A tryptophan, the bulkiest of side chains, sits among valines, leucines and an isoleucine on the strands of our target, a mannose-6-phosphate isomerase-like protein of the cupin superfamily from Actinomycetota. Every structure and every change in binding discussed here comes from prediction, not measurement.

The target sequence is: MDGVIAAPEVFRVLFENDRVRVVEVHIEAGQRVAEHTHRRPSVVVVEQPARLRYHADVHFAGDVEPVAMAGDHSVGDSPGEAVAGLLWSDPVGPHVVENVDDHAFHAVRIELKDVPGETARRHEAEV

The starting binder, an 86-residue helical miniprotein, is: SLRDVIRLLRRYARYVREGRRGGERSKREIIMALYAYALILEIAIEQIEKLLEERGEDEELRRTKRLLEREHRETMREVRRIWRRR

Co-folded model of the target and the binder:
Amino acid sequence: MDGVIAAPEVFRVLFENDRVRVVEVHIEAGQRVAEHTHRRPSVVVVEQPARLRYHADVHFAGDVEPVAMAGDHSVGDSPGEAVAGLLWSDPVGPHVVENVDDHAFHAVRIELKDVPGETARRHEAEV
Amino acid sequence: SLRDVIRLLRRYARYVREGRRGGERSKREIIMALYAYALILEIAIEQIEKLLEERGEDEELRRTKRLLEREHRETMREVRRIWRRR
């Protein structure tokens, strides 16, 4: 179930057109977010990082990135994977997330409906 | 709203500029980040165009639109440049 449907108190659509859906994410300290998915590749702009605990069904998550599996992860301030609060997210299968930090997690997901690789394959002339 | 989009653009631009610290992103990740940024610029430009149709003359909105259009052109140029690299 899409995050905006499963947890509308956490995922709020800011803007949507035929190419992009922009979703604001706000998870209060201690809040557990109902089981949901993210069906589109996304850029996640983390505005307030926090420690998030993930629980996922490995057998059902064929397209789930392994790093998004079970366990506690600092999101938005981890060296090496989250640079300056900006994350890349492949589609994520069903999971539950809990904010185990003492402050809110706040981010914006920019969900891409288009595949940029197809645009590049057309070999448009550079100016 | 336009205010929300502009606020997002300011934060996103900061993060993109700072994103070269600490580690390397894959070519795909860099392209997708720039492309997403370009799409948000398109949203902002479209919203300004609608406001100008409603209001007619607004010098500040026209200036902002020109700045965003330039940023969009530069962003898409960079996207295409990186994609042509092998």

Mutations are always in the binder. Each mutant is made from, and compared with, the current lead, initially this starting design.

The sequence containing Met32Thr, Glu42Asn and Arg84Lys is predicted to bind far more loosely. In the lead's second helix, Met32 rests against target Trp88, Leu112 and Pro116, and Glu42 forms a salt bridge with target Arg19; Arg84 has no steady partner. Lost reach and lost charge may both matter, but the mutant has no reliable pose to inspect.

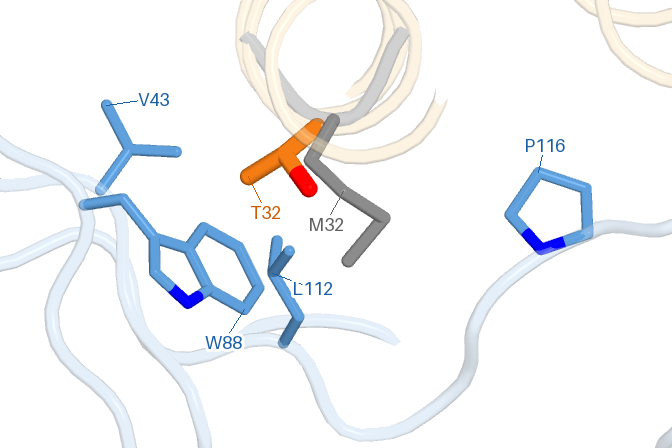
Met32Thr beside target Trp88, Leu112 and Pro116, with the old side chain gray, the new one orange and target residues blue. Each close-up shows one of several predicted models, with close polar atoms joined by dashes; only those that persist from model to model count as bonds in the text.

With Leu39Pro, Glu42Asp and Arg77Lys introduced, predicted affinity falls steeply, and the binder cannot be placed with confidence. Leu39 and Glu42 both meet target Arg19 in the lead, while Arg77 is unengaged. Proline may disrupt the second helix, and aspartate shortens the acid's reach.

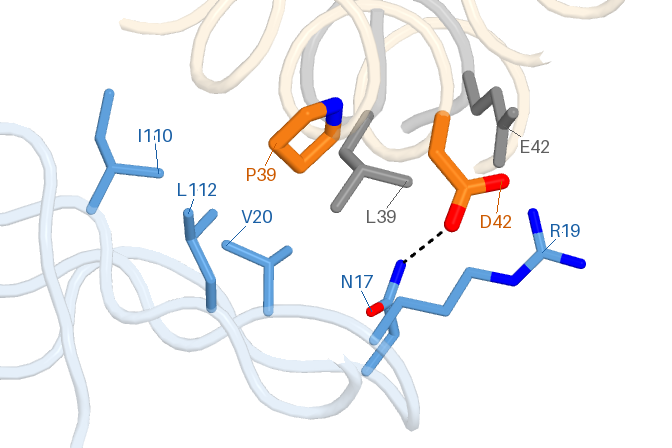
Leu39Pro and Glu42Asp near target Arg19 and Val20.

Tyr15Leu, Glu18Tyr and Met32Glu together appear to impair predicted binding severely, leaving the pose uncertain. Tyr15, in the first helix, normally touches target Val45 and Leu86 and hydrogen-bonds to the backbone of Val46; Glu18 has no regular contact. Losing the ring or placing an acid at 32 could each be costly.

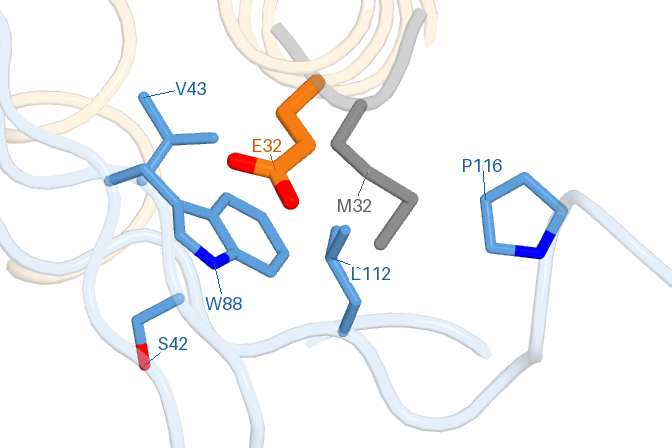
Met32Glu laid onto the lead's pose, near target Trp88 and Leu112.

Here's the takeaway for Arg77Met: predicted binding holds steady. Neither side chain engages the target consistently from this third-helix position. The lead stays.

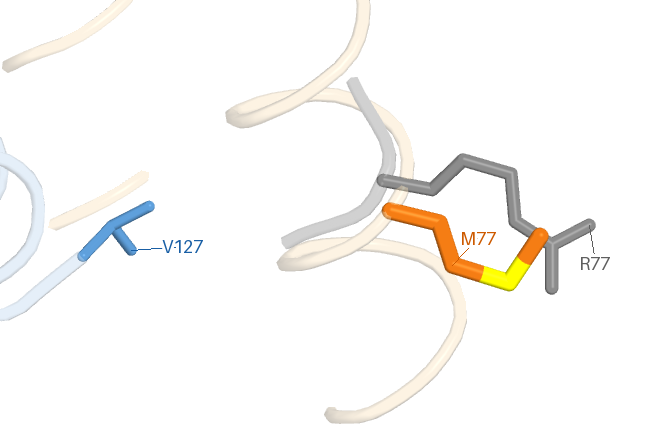
Arg77Met with target Val127.

The sequence containing Tyr15Phe is modelled to bind about as tightly, and is not kept. The hydrogen bond to target Val46 disappears, but the ring still lies against Val45 and Leu86 and adds Gly85. The hydroxyl seems dispensable.

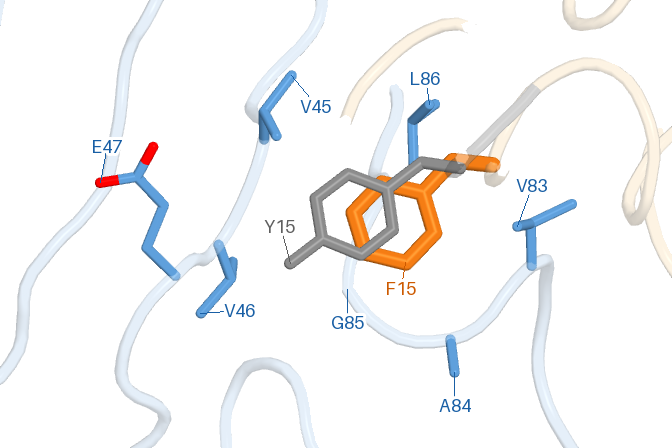
Tyr15Phe beside target Val45, Val46, Gly85 and Leu86.

With Arg20Pro, Arg25Gln and Ala33Leu introduced, computed affinity hardly moves, and the lead stands. Position 20 remains unengaged, and loop residue Gln25 only grazes target Ala82 and Val83. Leu33 settles against target Val43, where alanine merely brushed Val43 and Leu86, so a larger nonpolar group seems to fit.

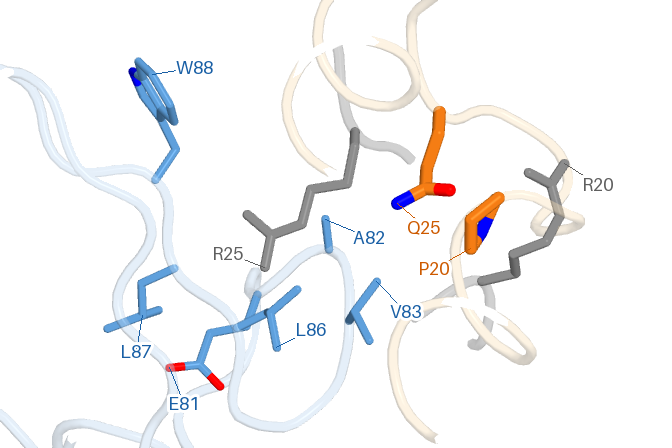
Arg25Gln and Arg20Pro, with target Ala82, Val83 and Trp88.

Leu8Arg, Arg20Tyr and Arg21Lys appear to impair predicted binding. Positions 20 and 21 lack steady contacts throughout. Leu8, in the first helix, sat on target Val108, whereas Arg8 forms a salt bridge with target Glu47. The binder shifts: its Val5 and Leu9 find target Val108 and Ile110, but its Tyr12 leaves Val45 and Ile110, and its Arg11 stops packing against Glu47. A new salt bridge need not pay for disturbed packing.

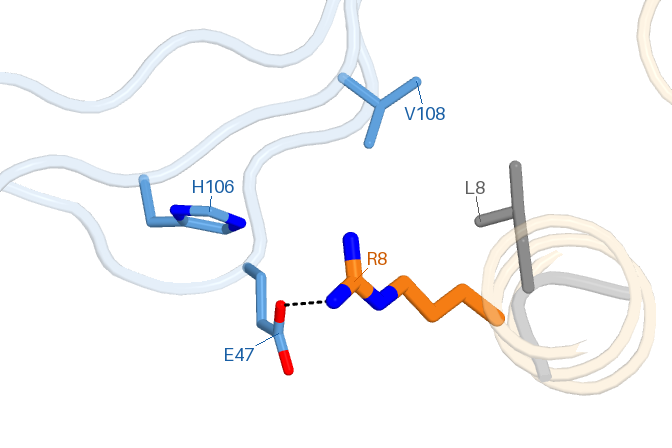
Leu8Arg near target Glu47 and Val108, with the old binder laid onto the new pose.

For Ala33Asp, Glu42Lys and Arg77Tyr, the takeaway is that predicted binding deteriorates sharply, with no dependable pose. Position 77 had no steady contact to lose. Aspartate would bring charge beside target Val43 and Leu86, and Lys42 could repel target Arg19; either is a plausible cause.

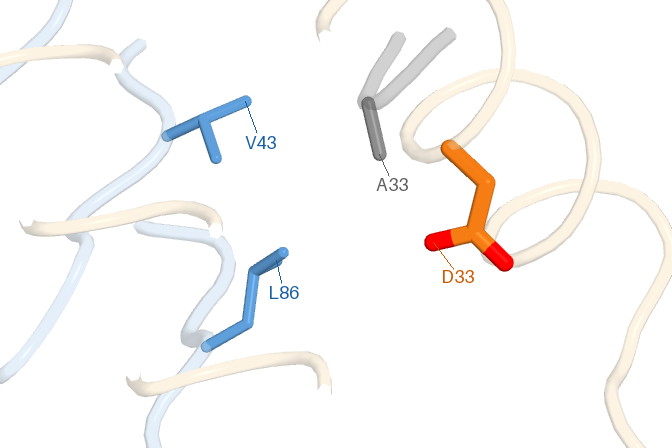
Ala33Asp laid onto the lead's pose, beside target Val43 and Leu86.

The sequence containing Trp83Phe is expected to bind more loosely. Tryptophan, in the third helix, covers target Pro116, Gly117 and Thr119. Phenylalanine meets target Glu124 instead as the pose shifts, suggesting that the larger ring helps seat this helix.

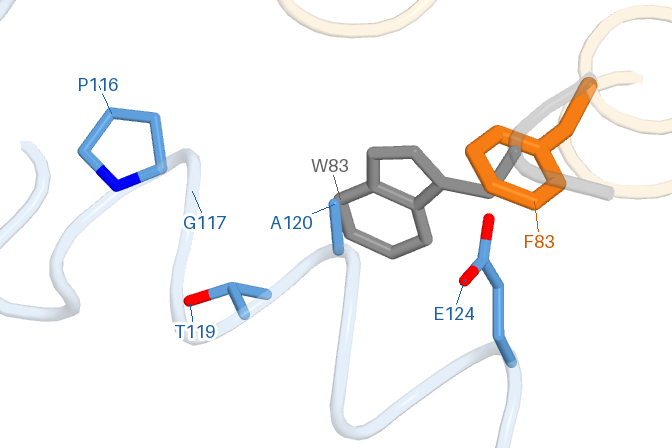
Trp83Phe near target Pro116, Gly117, Thr119 and Glu124.

With Tyr35Glu, Arg77Met and Trp83Glu introduced, predicted affinity drops heavily and no convincing pose emerges. Arg77Met was neutral alone, so suspicion falls on the two lost rings. Both touched target Pro116, and Tyr35, in the second helix, also hydrogen-bonded to target Arg19.

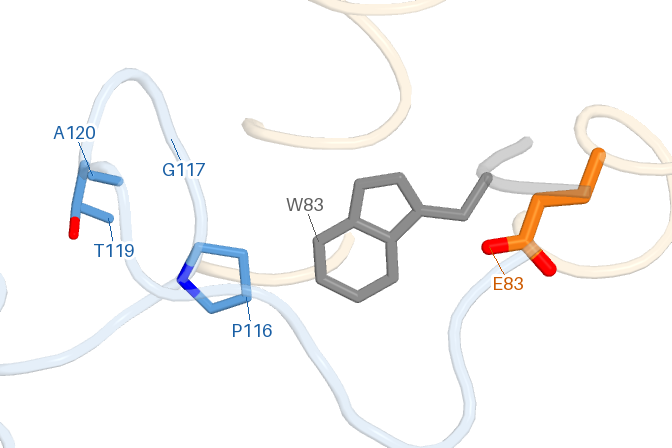
Trp83Glu with target Pro116, Gly117 and Thr119.

Ile43Leu appears to improve predicted binding, and this mutant becomes the current lead. From the second helix, isoleucine packed only against target Phe15; leucine also reaches Asn17 and Val20. Binder Glu46 gains a hydrogen bond to target Asn17, although binder Trp83 loses Gly117. Leucine is the same size but branches farther from the backbone, which probably suits this surface better.

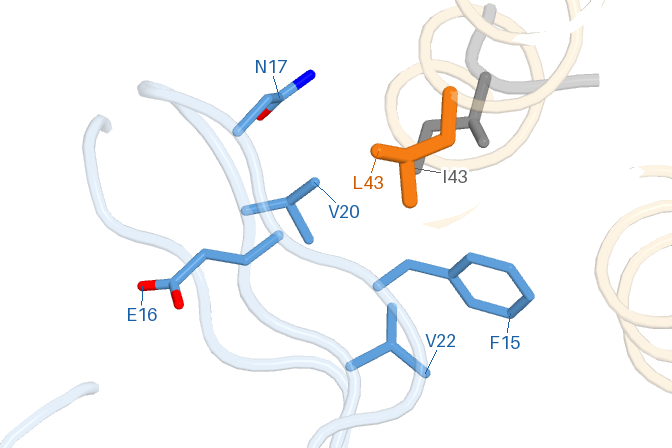
Ile43Leu beside target Phe15, Asn17 and Val20.

The takeaway for Arg25Phe, Met32Glu and Leu41Gln is that modelled binding deteriorates greatly. In the current lead, Arg25 and Met32 both touch target Trp88, and Met32 also meets Leu112. Neither replacement holds a contact, and position 41 has none before or after. The binder moves, breaking the salt bridge from its Arg11 to target Glu47 and the hydrogen bond from its Tyr35 to Arg19.

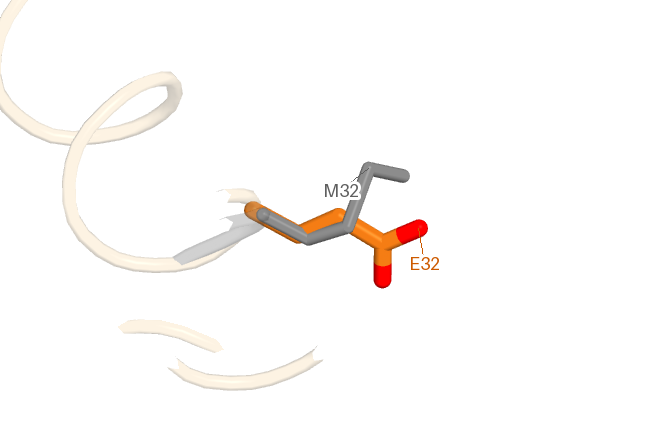
Met32Glu with the old binder laid onto the new pose, where no target residue is close enough to draw.

The sequence containing only Met32Glu is predicted to bind far more loosely, with no trustworthy pose. This mutation is therefore enough for a large loss, and could account for both earlier mutants carrying it. Burying a carboxylate against target Trp88 and Leu112 would strip away its water with little in return.

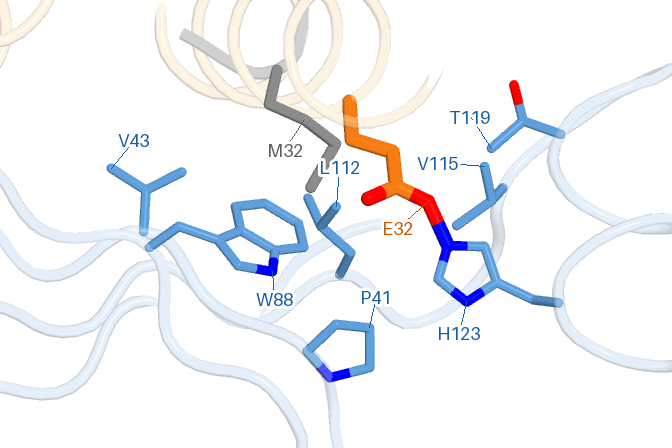
Met32Glu near target Val43, Trp88 and Leu112.

With Leu43Tyr introduced, computed affinity holds roughly steady. In a shifted pose, tyrosine keeps target Phe15 and Asn17 but gives up Val20. The position seems to have room for a ring, without benefiting from it, so leucine stays.

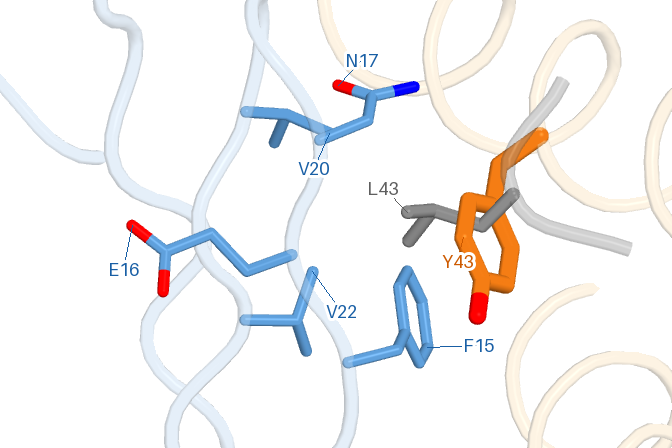
Leu43Tyr beside target Phe15, Asn17 and Val20.

Tyr35Glu, Ala36Leu and Leu43Lys appear to impair predicted binding drastically, and the placement becomes unreliable. Glutamate removes a tyrosine that touched target Pro116 and hydrogen-bonded to Arg19 and the backbone of Asp114. Leu36 may crowd target Val43, and Lys43 brings charge toward target Phe15. We cannot divide the blame.

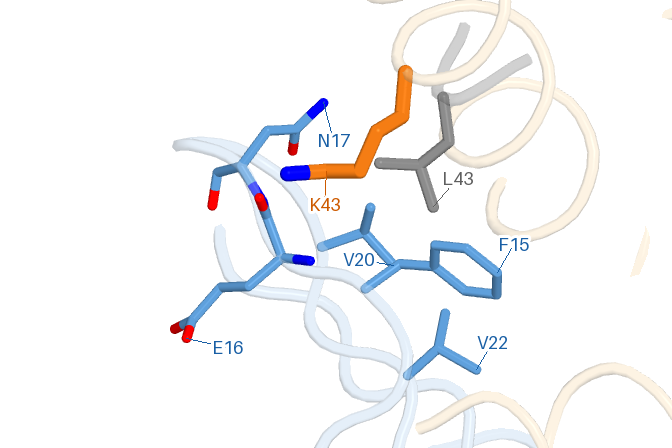
Leu43Lys laid onto the lead's pose, near target Phe15, Asn17 and Val20.

Here's the takeaway for Arg28Asp, Met32Asn and Trp83Lys: predicted binding deteriorates. Position 28, in the second helix, loses its salt bridge to target Asp90. Asn32 retains target Trp88 but not Leu112, and Lys83 only skims Pro116 where tryptophan rested on Thr119. Binder Glu46 also loses its hydrogen bond to Asn17. The contacts do not explain why this costs less than other mutants polar at 32.

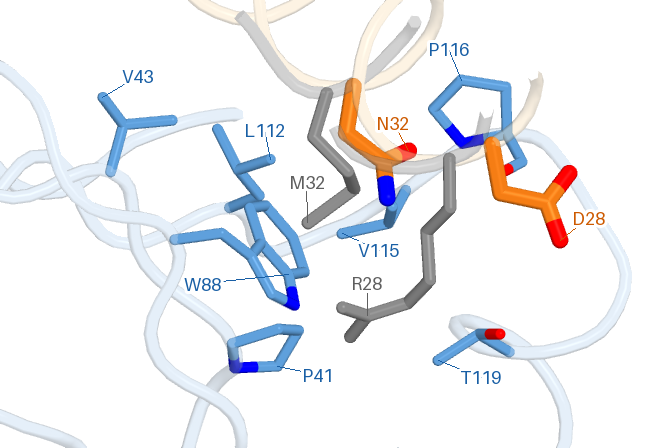
Met32Asn and Arg28Asp, with target Trp88, Leu112 and Pro116.

The sequence containing Leu39Gln is expected to bind much more loosely, and no clear pose is found. Leucine lies against target Arg19 and Val20 in the lead. Glutamine is similar in size and comfortable in helices, so the likely problem is a polar amide where nonpolar packing is needed.

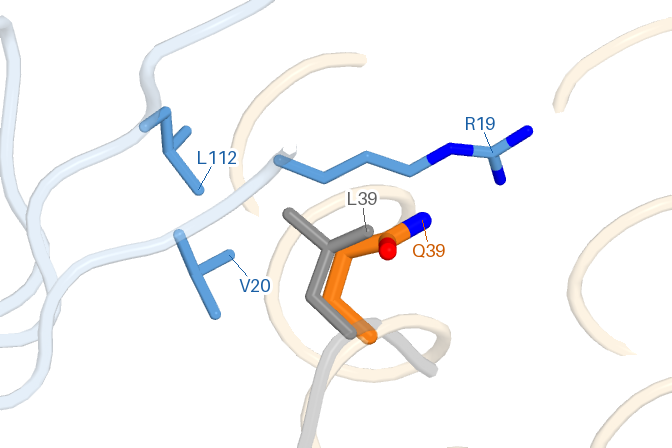
Leu39Gln beside target Arg19, Val20 and Leu112.

With Leu8Phe, Arg25Phe and Glu57Asp introduced, predicted affinity rises substantially, and all three are carried forward. Where Leu8 touched only target Val108, Phe8 spans Phe15, Val22, Val108 and Ile110. Phe25 trades target Trp88 for Leu86, and loop position 57 remains unengaged. Binder Tyr15, Ile40 and Leu43 gain target Glu47, Val22 and Glu16 respectively, while binder Arg11, Ala36 and Leu43 lose packing on Glu47, Val43 and Val20. Filling the hydrophobic patch with Phe8 is the likeliest explanation, though no mutant isolates it.

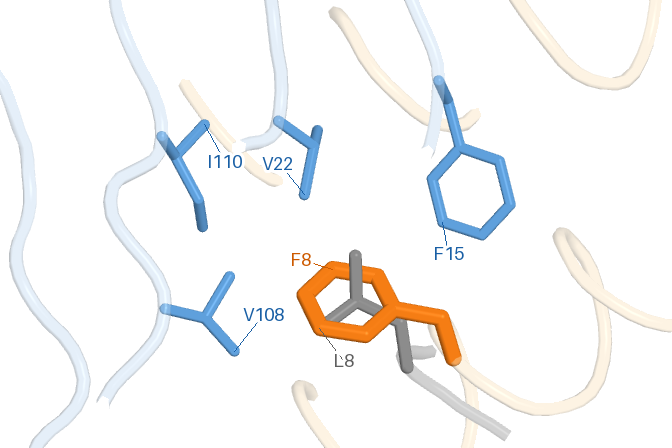
Leu8Phe among target Phe15, Val22, Val108 and Ile110.

This is the best design overall. It carries Leu8Phe, Arg25Phe, Ile43Leu and Glu57Asp, and is predicted to bind far better than the start, with a confidently modelled interface.

Its sequence is: SLRDVIRFLRRYARYVREGRRGGEFSKREIIMALYAYALILELAIEQIEKLLEERGDDEELRRTKRLLEREHRETMREVRRIWRRR

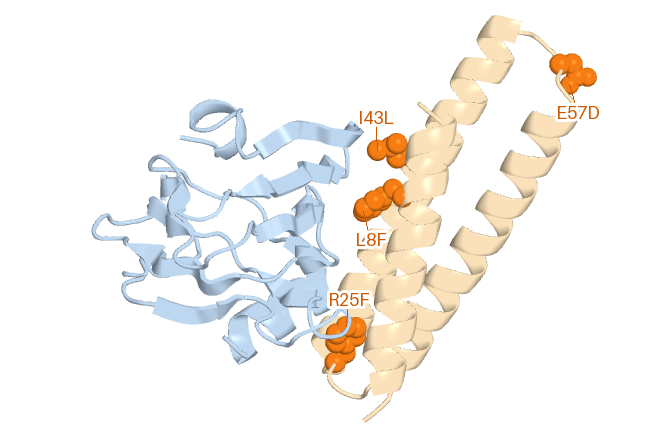
The final complex, with the target pale blue, the binder pale orange and side chains that differ from the start as orange spheres.

For this target, the predictions favor broad nonpolar coverage of the strands. The binder's first helix contributes Phe8 over target Phe15, Val22, Val108 and Ile110, Tyr12 over Val43, Val45, Leu86 and Ile110, and tyrosine or phenylalanine at 15 against Val45. Its second helix does well with methionine at 32 against target Trp88, leucine at 39 against Arg19 and Val20, and leucine or tyrosine at 43 against Phe15. Tryptophan is preferred to phenylalanine at 83, beside target Pro116.

Polar partners complete the modelled interface: binder Tyr35 and Glu42 with target Arg19, Arg11 with Glu47, and Glu46 with Asn17, although Glu46 also lies near the like charge of target Asp18. None of these binder positions was tested alone. The clearest predicted penalties come from glutamate at 32 and glutamine at 39. Charge at 8, 33 or 43 and proline in the second helix are also best avoided, though that evidence comes only from combined mutations.